# Substitutions in a minibinder against a Saccharospirillum HPt domain-containing protein

Target, an HPt domain-containing protein from Saccharospirillum: MTADQPDQHLDDAALTDLRDLLEDDFSDLIETFLGDARERYTELVALNQHPEPDAQTVRGTAHSFKGSCLNVGVTRLAQLCRRLEEMANADQLDSVDSLLADIGTELTEVERLLRSQYL

Starting minibinder: MSEEKPFTEEEMRENYPFAYRLLLILKRRVESGEISKEEAIEFLEDYFEKYGDEDSRAFLNFFKELVR

All structures and all gains, losses and neutral effects described here were computed, not measured.

## Arg28Glu

Arg28, in the binder's second helix, formed a salt bridge with target Asp25. Replacing it with glutamate was predicted to be neutral, and the starting design was retained. Glu28 made no lasting target contact, so the bridge appeared dispensable.

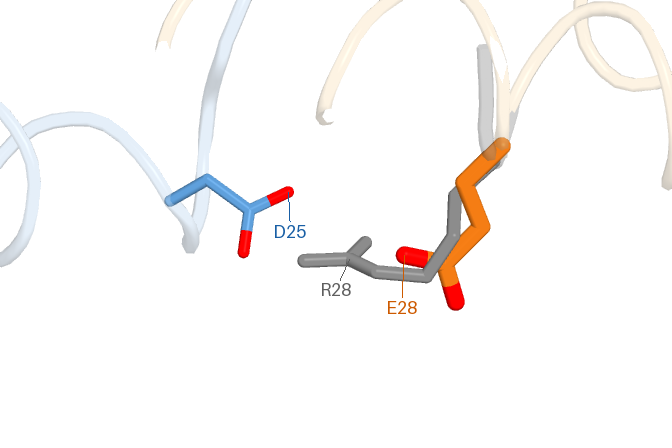
Arg28Glu near target Asp25, with the old side chain in gray, the new one in orange and target residues in blue. Here and below, any dashes link polar atoms that lie close in one sampled model; the discussion ignores those that don't recur across predictions.

## Arg21Lys, Leu26Ala and Tyr47Gln

In binder helix 2, Arg21 paired with target Asp28, touched Leu29 and hydrogen-bonded to Thr32, while Leu26 rested on target Leu21. Tyr47, in helix 3, lay against target Asp17 and Leu18 and hydrogen-bonded to the Asn71 backbone.

The triple variant was predicted to bind more weakly and was dropped. Lys21 kept the salt bridge but lost the hydrogen bond, Ala26 lost its contact, and Gln47 retained only target Leu18. Reduced coverage of the target's leucines may have been the cost, though no substitution could be blamed individually.

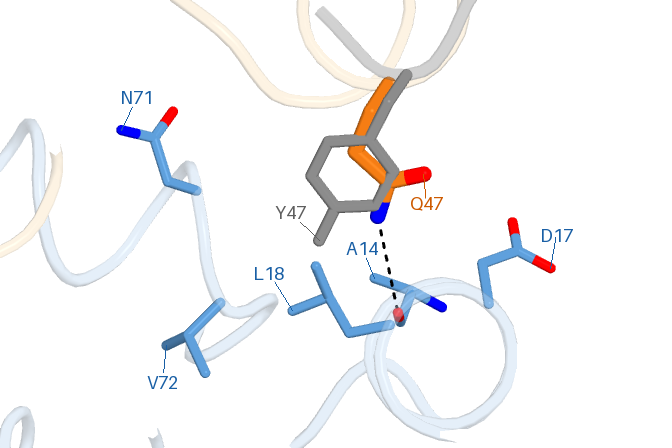
Tyr47Gln with target Ala14, Asp17, Leu18, Asn71 and Val72.

## Tyr16Leu

Tyr16, in the loop before binder helix 2, only grazed target Arg40, His63 and Ser64. Leucine here was expected to hurt and was not kept. It brushed Ser64 alone, and a hydrogen bond from the binder's Tyr51 backbone to target Asn71 disappeared. A purely nonpolar side chain may have suited this polar patch poorly, but such faint contacts left the cause uncertain.

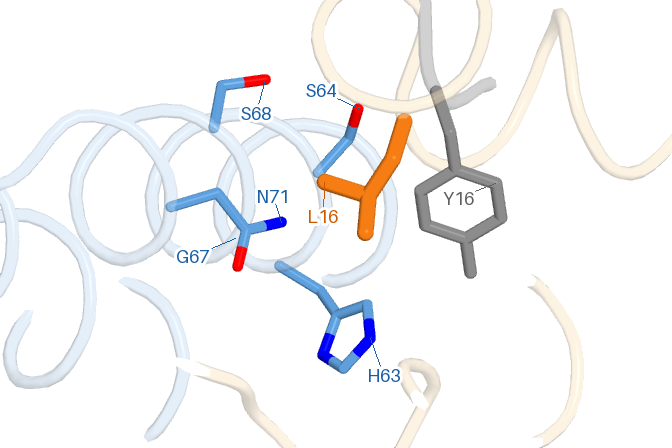
Tyr16Leu beside target His63, Ser64, Gly67, Ser68 and Asn71.

## Asp53Pro

Asp53, in the loop between binder helices 3 and 4, leaned on target Leu70. Proline was predicted to impair binding, so aspartate stayed. Pro53 reached target Gly67 and Asn71 as well as Leu70, but the Tyr51 backbone bond was again lost. Proline restricts the backbone and lacks an amide hydrogen, which may have disturbed the loop despite the added contacts.

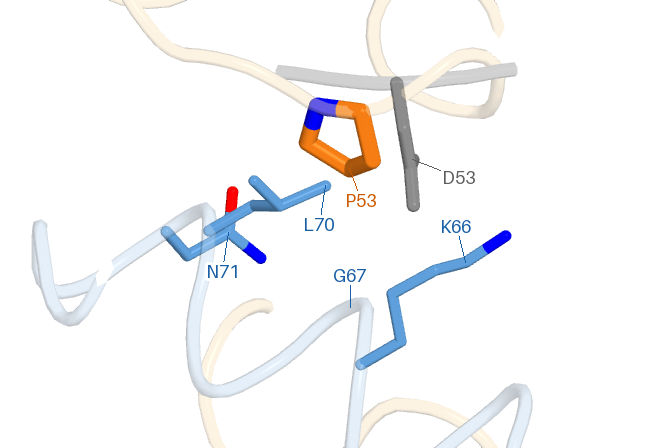
Asp53Pro with target Lys66, Gly67, Leu70 and Asn71.

## Asp55Glu

Asp55, in binder helix 4, hydrogen-bonded to target His63. Lengthening it to glutamate left predicted binding about the same, and the change was set aside. Glu55 preserved the bond and also pressed against the histidine, while the salt bridge to target Lys66 passed from binder Glu54 to Asp53. Either acid seemed able to serve His63.

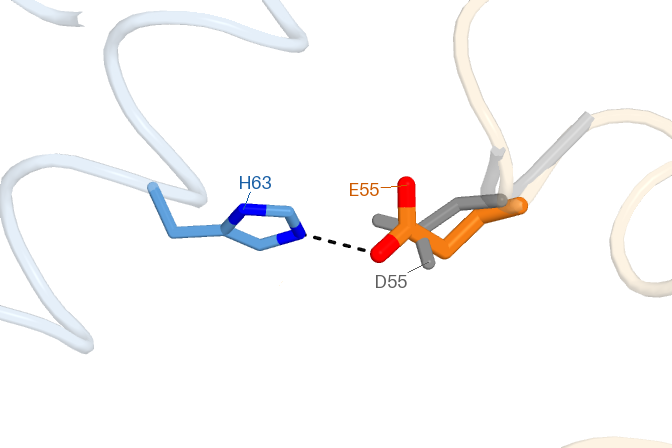
Asp55Glu next to target His63.

## Lys50Ala

Lys50, in binder helix 3, had only fleeting contact with target Asp17. Trimming it to alanine was predicted to be neutral and was not adopted. Ala50 had no stable partner on the target, suggesting that the lysine contributed little in this design.

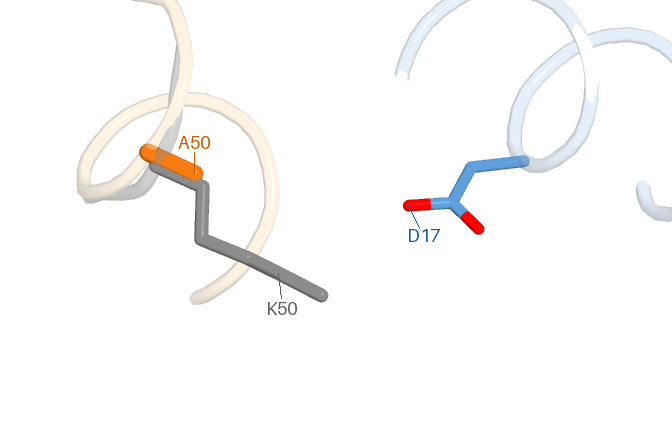
Lys50Ala near target Asp17.

## Tyr16Glu, Phe18Tyr and Phe59Tyr

Phe18, in binder helix 2, nestled against target Leu29, Phe33, Ser68, Asn71 and Val72. Loop residue Tyr16 skimmed target Arg40, His63 and Ser64, and Phe59 in helix 4 skimmed Asn71.

Together the substitutions were expected neither to help nor to hurt, and none was kept. Glu16 hydrogen-bonded to target Ser64, Tyr18 kept the ring's contacts and added a bond to the Asn71 backbone, and Tyr59 remained peripheral. The new bonds may merely have repaid the cost of taking polar groups out of water, or opposing effects may have cancelled.

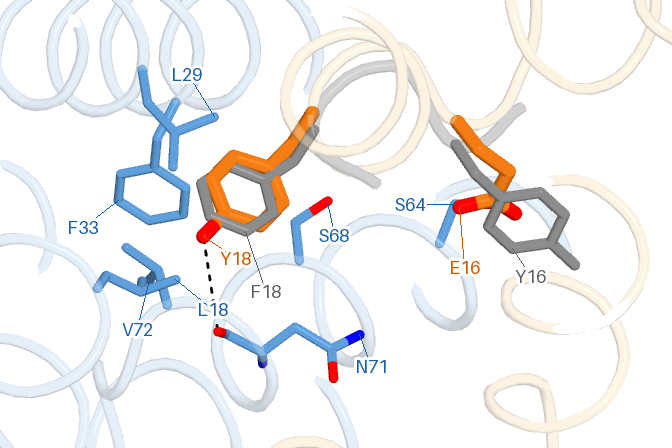
Phe18Tyr and Tyr16Glu with target Leu29, Phe33, Ser64, Ser68, Asn71 and Val72.

## Phe48Tyr

Phe48, in binder helix 3, lay just within reach of target Asn71. With tyrosine, the variant was predicted to bind about as tightly, so phenylalanine remained. Tyr48 was equally marginal. The Tyr51 backbone bond vanished here too, suggesting that its loss alone did not explain the earlier setbacks.

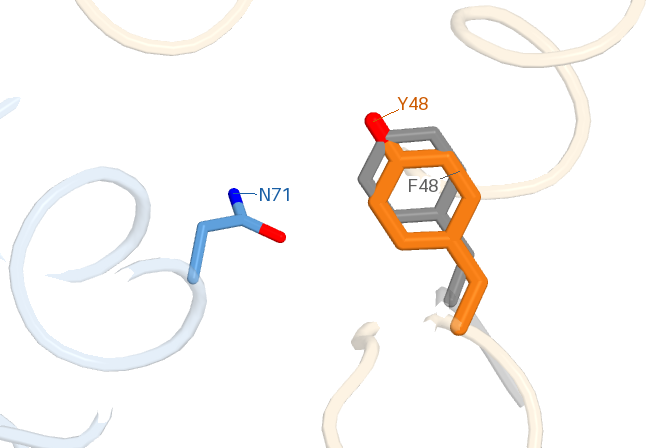
Phe48Tyr near target Asn71.

## Arg28Tyr

Binder Arg28, the helix 2 partner of target Asp25, was next replaced with tyrosine. No appreciable change in binding was predicted, and the starting design remained the best design so far. Like glutamate, tyrosine found no persistent contact, further evidence that the position mattered little.

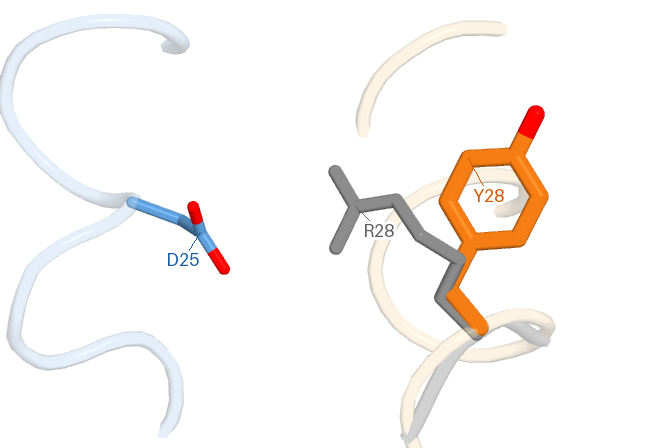
Arg28Tyr near target Asp25.

## Pro17Val

Pro17, early in binder helix 2, sat against target Asp36. Valine was predicted to improve binding, and this variant became the best design so far. Val17 kept that contact, while binder Arg21 gained packing against target Thr32 and Glu54 a hydrogen bond to His63. The Tyr51 backbone bond was lost. Removing proline's constraint may have let the helix settle better, although the local contacts offered no clear explanation.

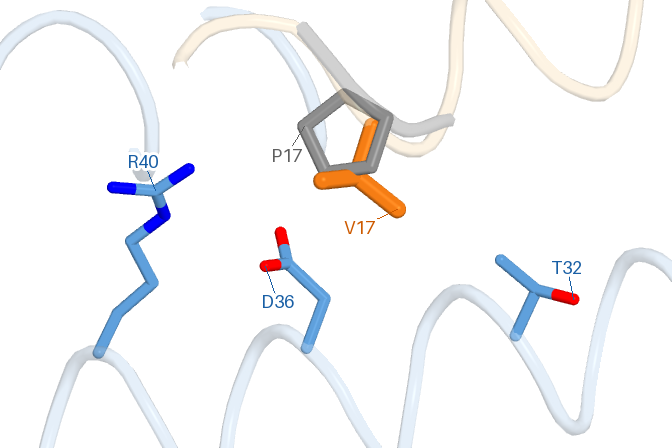
Pro17Val with target Thr32, Asp36 and Arg40.

## Phe59His

In the Val17 design, Phe59 of helix 4 still only grazed target Asn71. Histidine was predicted to be neutral and was not carried forward. His59 made no consistent contact, and the return of the Tyr51 backbone bond brought no evident benefit.

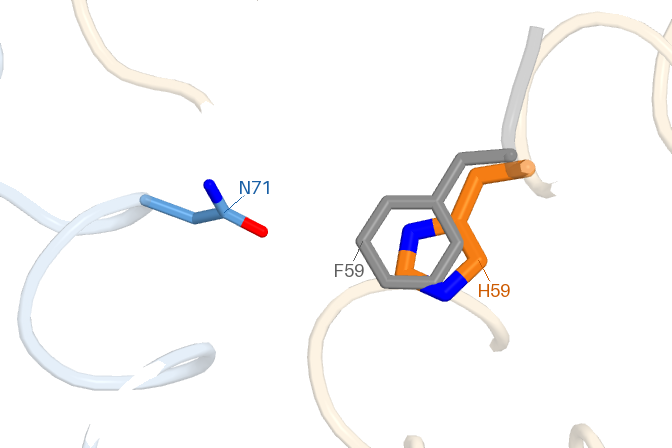
Phe59His near target Asn71.

## Ile25Thr

Ile25, in binder helix 2, touched target Asp25 and Leu29. Threonine was expected to make little difference, and isoleucine was retained. The smaller Thr25 reached only Asp25, and binder Arg21 lost its salt bridge to target Asp28. Neither lost interaction appeared essential.

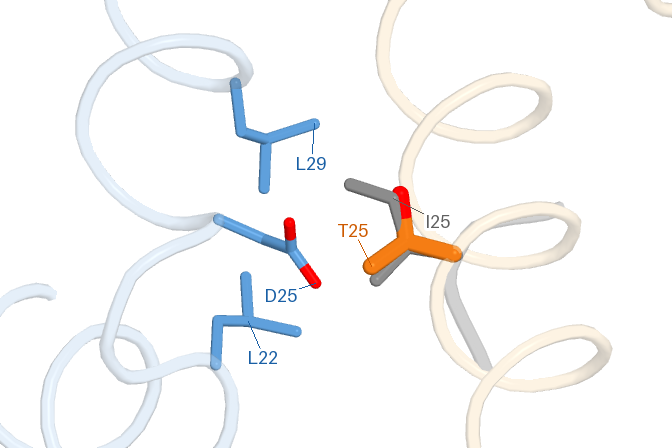
Ile25Thr with target Leu22, Asp25 and Leu29.

## Leu22Tyr

The binder's Leu22, in helix 2, fitted against the target's Leu18, Leu22 and Leu29. Tyrosine was predicted to be deleterious and was discarded. It added a contact with target Leu21, but binder Glu14 lost its backbone bond to target Arg40, Arg28 its bridge to Asp25, and Tyr47 its contact with Ala14. The bulky, polar-tipped ring probably fitted poorly among the leucines and shifted the binder.

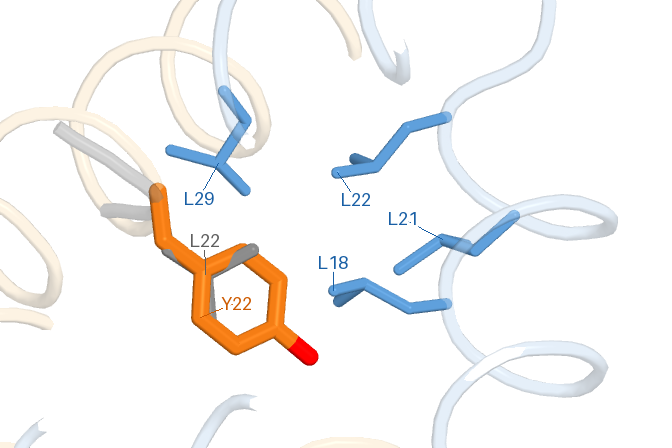
Leu22Tyr among target Leu18, Leu21, Leu22 and Leu29.

## Arg29Lys

Arg29, in binder helix 2, hydrogen-bonded to the backbones of target Leu21 and Leu22, lay against the latter and formed a salt bridge with Asp25. The lysine variant was predicted to bind more tightly and, carrying Val17 too, became the best design so far.

Lys29 gave up the Leu21 bond, kept the other interactions and packed against Asp25. Binder Phe43 also gained contact with target Leu18. The slimmer side chain may have seated more easily while preserving the positive charge.

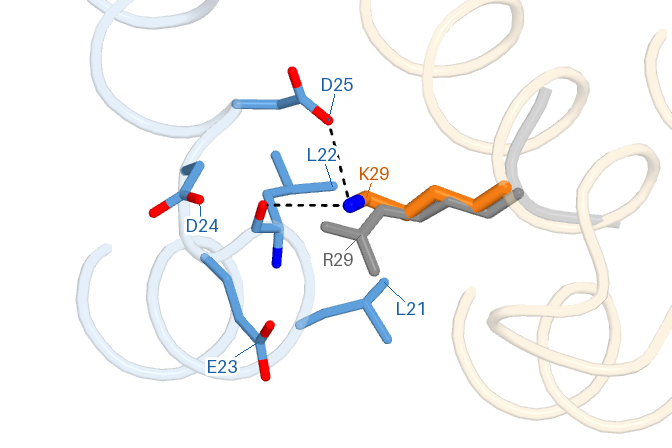
Arg29Lys with target Leu21, Leu22, Glu23, Asp24 and Asp25.

## Ile25Leu

Binder Ile25, still against target Asp25 and Leu29, was exchanged for leucine. The predicted effect was neutral, so the best design so far stood. Leu25 additionally reached target Leu22, but the binder's own Leu22 lost that contact and Lys29 lost its salt bridge. Contacts seemed to be redistributed without net gain, and the position had now tolerated both threonine and leucine.

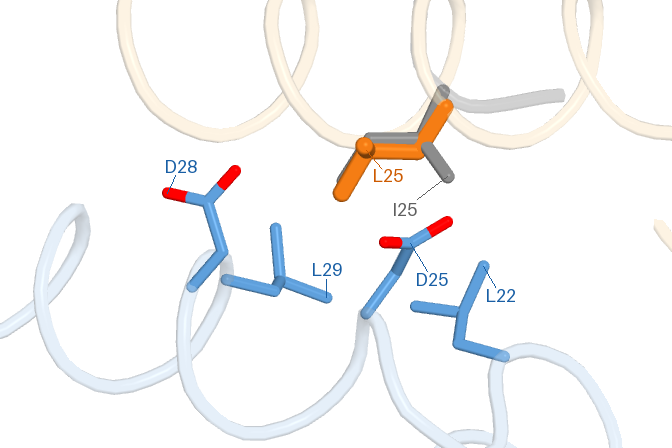
Ile25Leu with target Leu22, Asp25, Asp28 and Leu29.

## Phe18Val, Arg21Gln and Phe43Trp

In binder helix 2, Phe18 contacted target Leu29, Phe33, Ser68, Asn71 and Val72, while Arg21 bridged to Asp28 and lay on Leu29 and Thr32. Phe43, in helix 3, covered target Asp17, Leu18 and Leu21.

The combination was predicted to be beneficial and was kept. Val18 retained target Leu29, Phe33 and Ser68. Gln21 kept its packing and traded the salt bridge for a hydrogen bond to Thr32, and Trp43 covered the same residues as phenylalanine. Binder Lys50 also gained a salt bridge to target Asp17. Less bulk at 18 and a broader ring at 43 may have improved the fit, but the individual contributions were not separated.

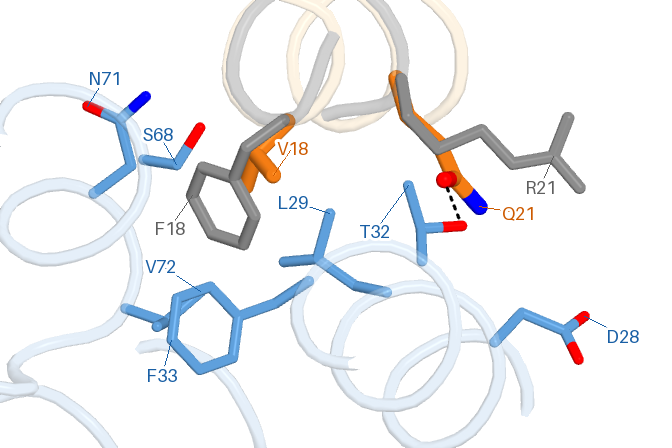
Phe18Val and Arg21Gln with target Asp28, Leu29, Thr32, Phe33, Ser68, Asn71 and Val72.

## The final design and the target's preferences

The best design overall combined Pro17Val, Phe18Val, Arg21Gln, Arg29Lys and Phe43Trp. It was predicted to bind far more tightly than the starting design, with a confidently modelled interface.

Final minibinder: MSEEKPFTEEEMRENYVVAYQLLLILKRKVESGEISKEEAIEWLEDYFEKYGDEDSRAFLNFFKELVR

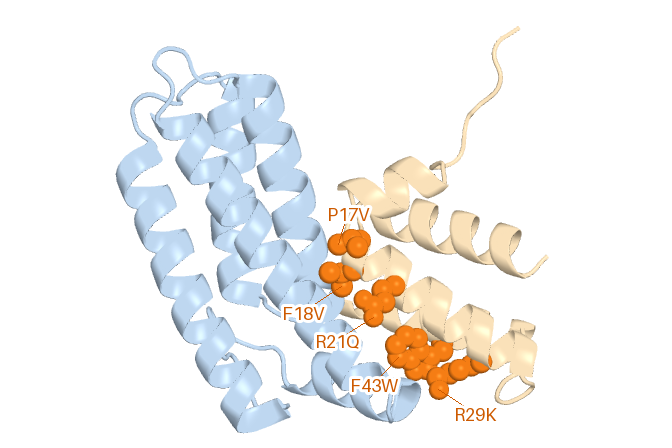
The final complex, with the target in pale blue, the binder in pale orange and the substituted side chains as orange spheres.

The predictions favored well-fitted nonpolar coverage of target Leu18, Leu21, Leu22, Leu29 and Phe33. The binder supplied this with aliphatic residues at 18, 22 and 26 and aromatic residues at 43 and 47. Val18, Gln21 and Trp43 were supported only as a set. Around this core, valine was preferred to proline at 17 and lysine to arginine at 29, although Lys29's salt bridge did not persist in the final model.

Polar contacts completed the interface: binder Gln21 with target Thr32, Tyr47 with the Asn71 backbone, Lys50 and Tyr51 with Asp17, Glu54 with Lys66, and an acid at 55 with His63. The backbones of binder Glu14 and Asn15 bonded to target Arg40 and Ser64, respectively. Binder positions 25, 28, 48, 50 and 59 tolerated the single substitutions tried.

The predictions argued against tyrosine at binder position 22, leucine at 16, proline at 53, and shrinking 26 and 47 together with Arg21Lys. Extra contacts alone were a poor guide, since both Tyr22 and Pro53 touched more of the target yet were predicted to bind more weakly.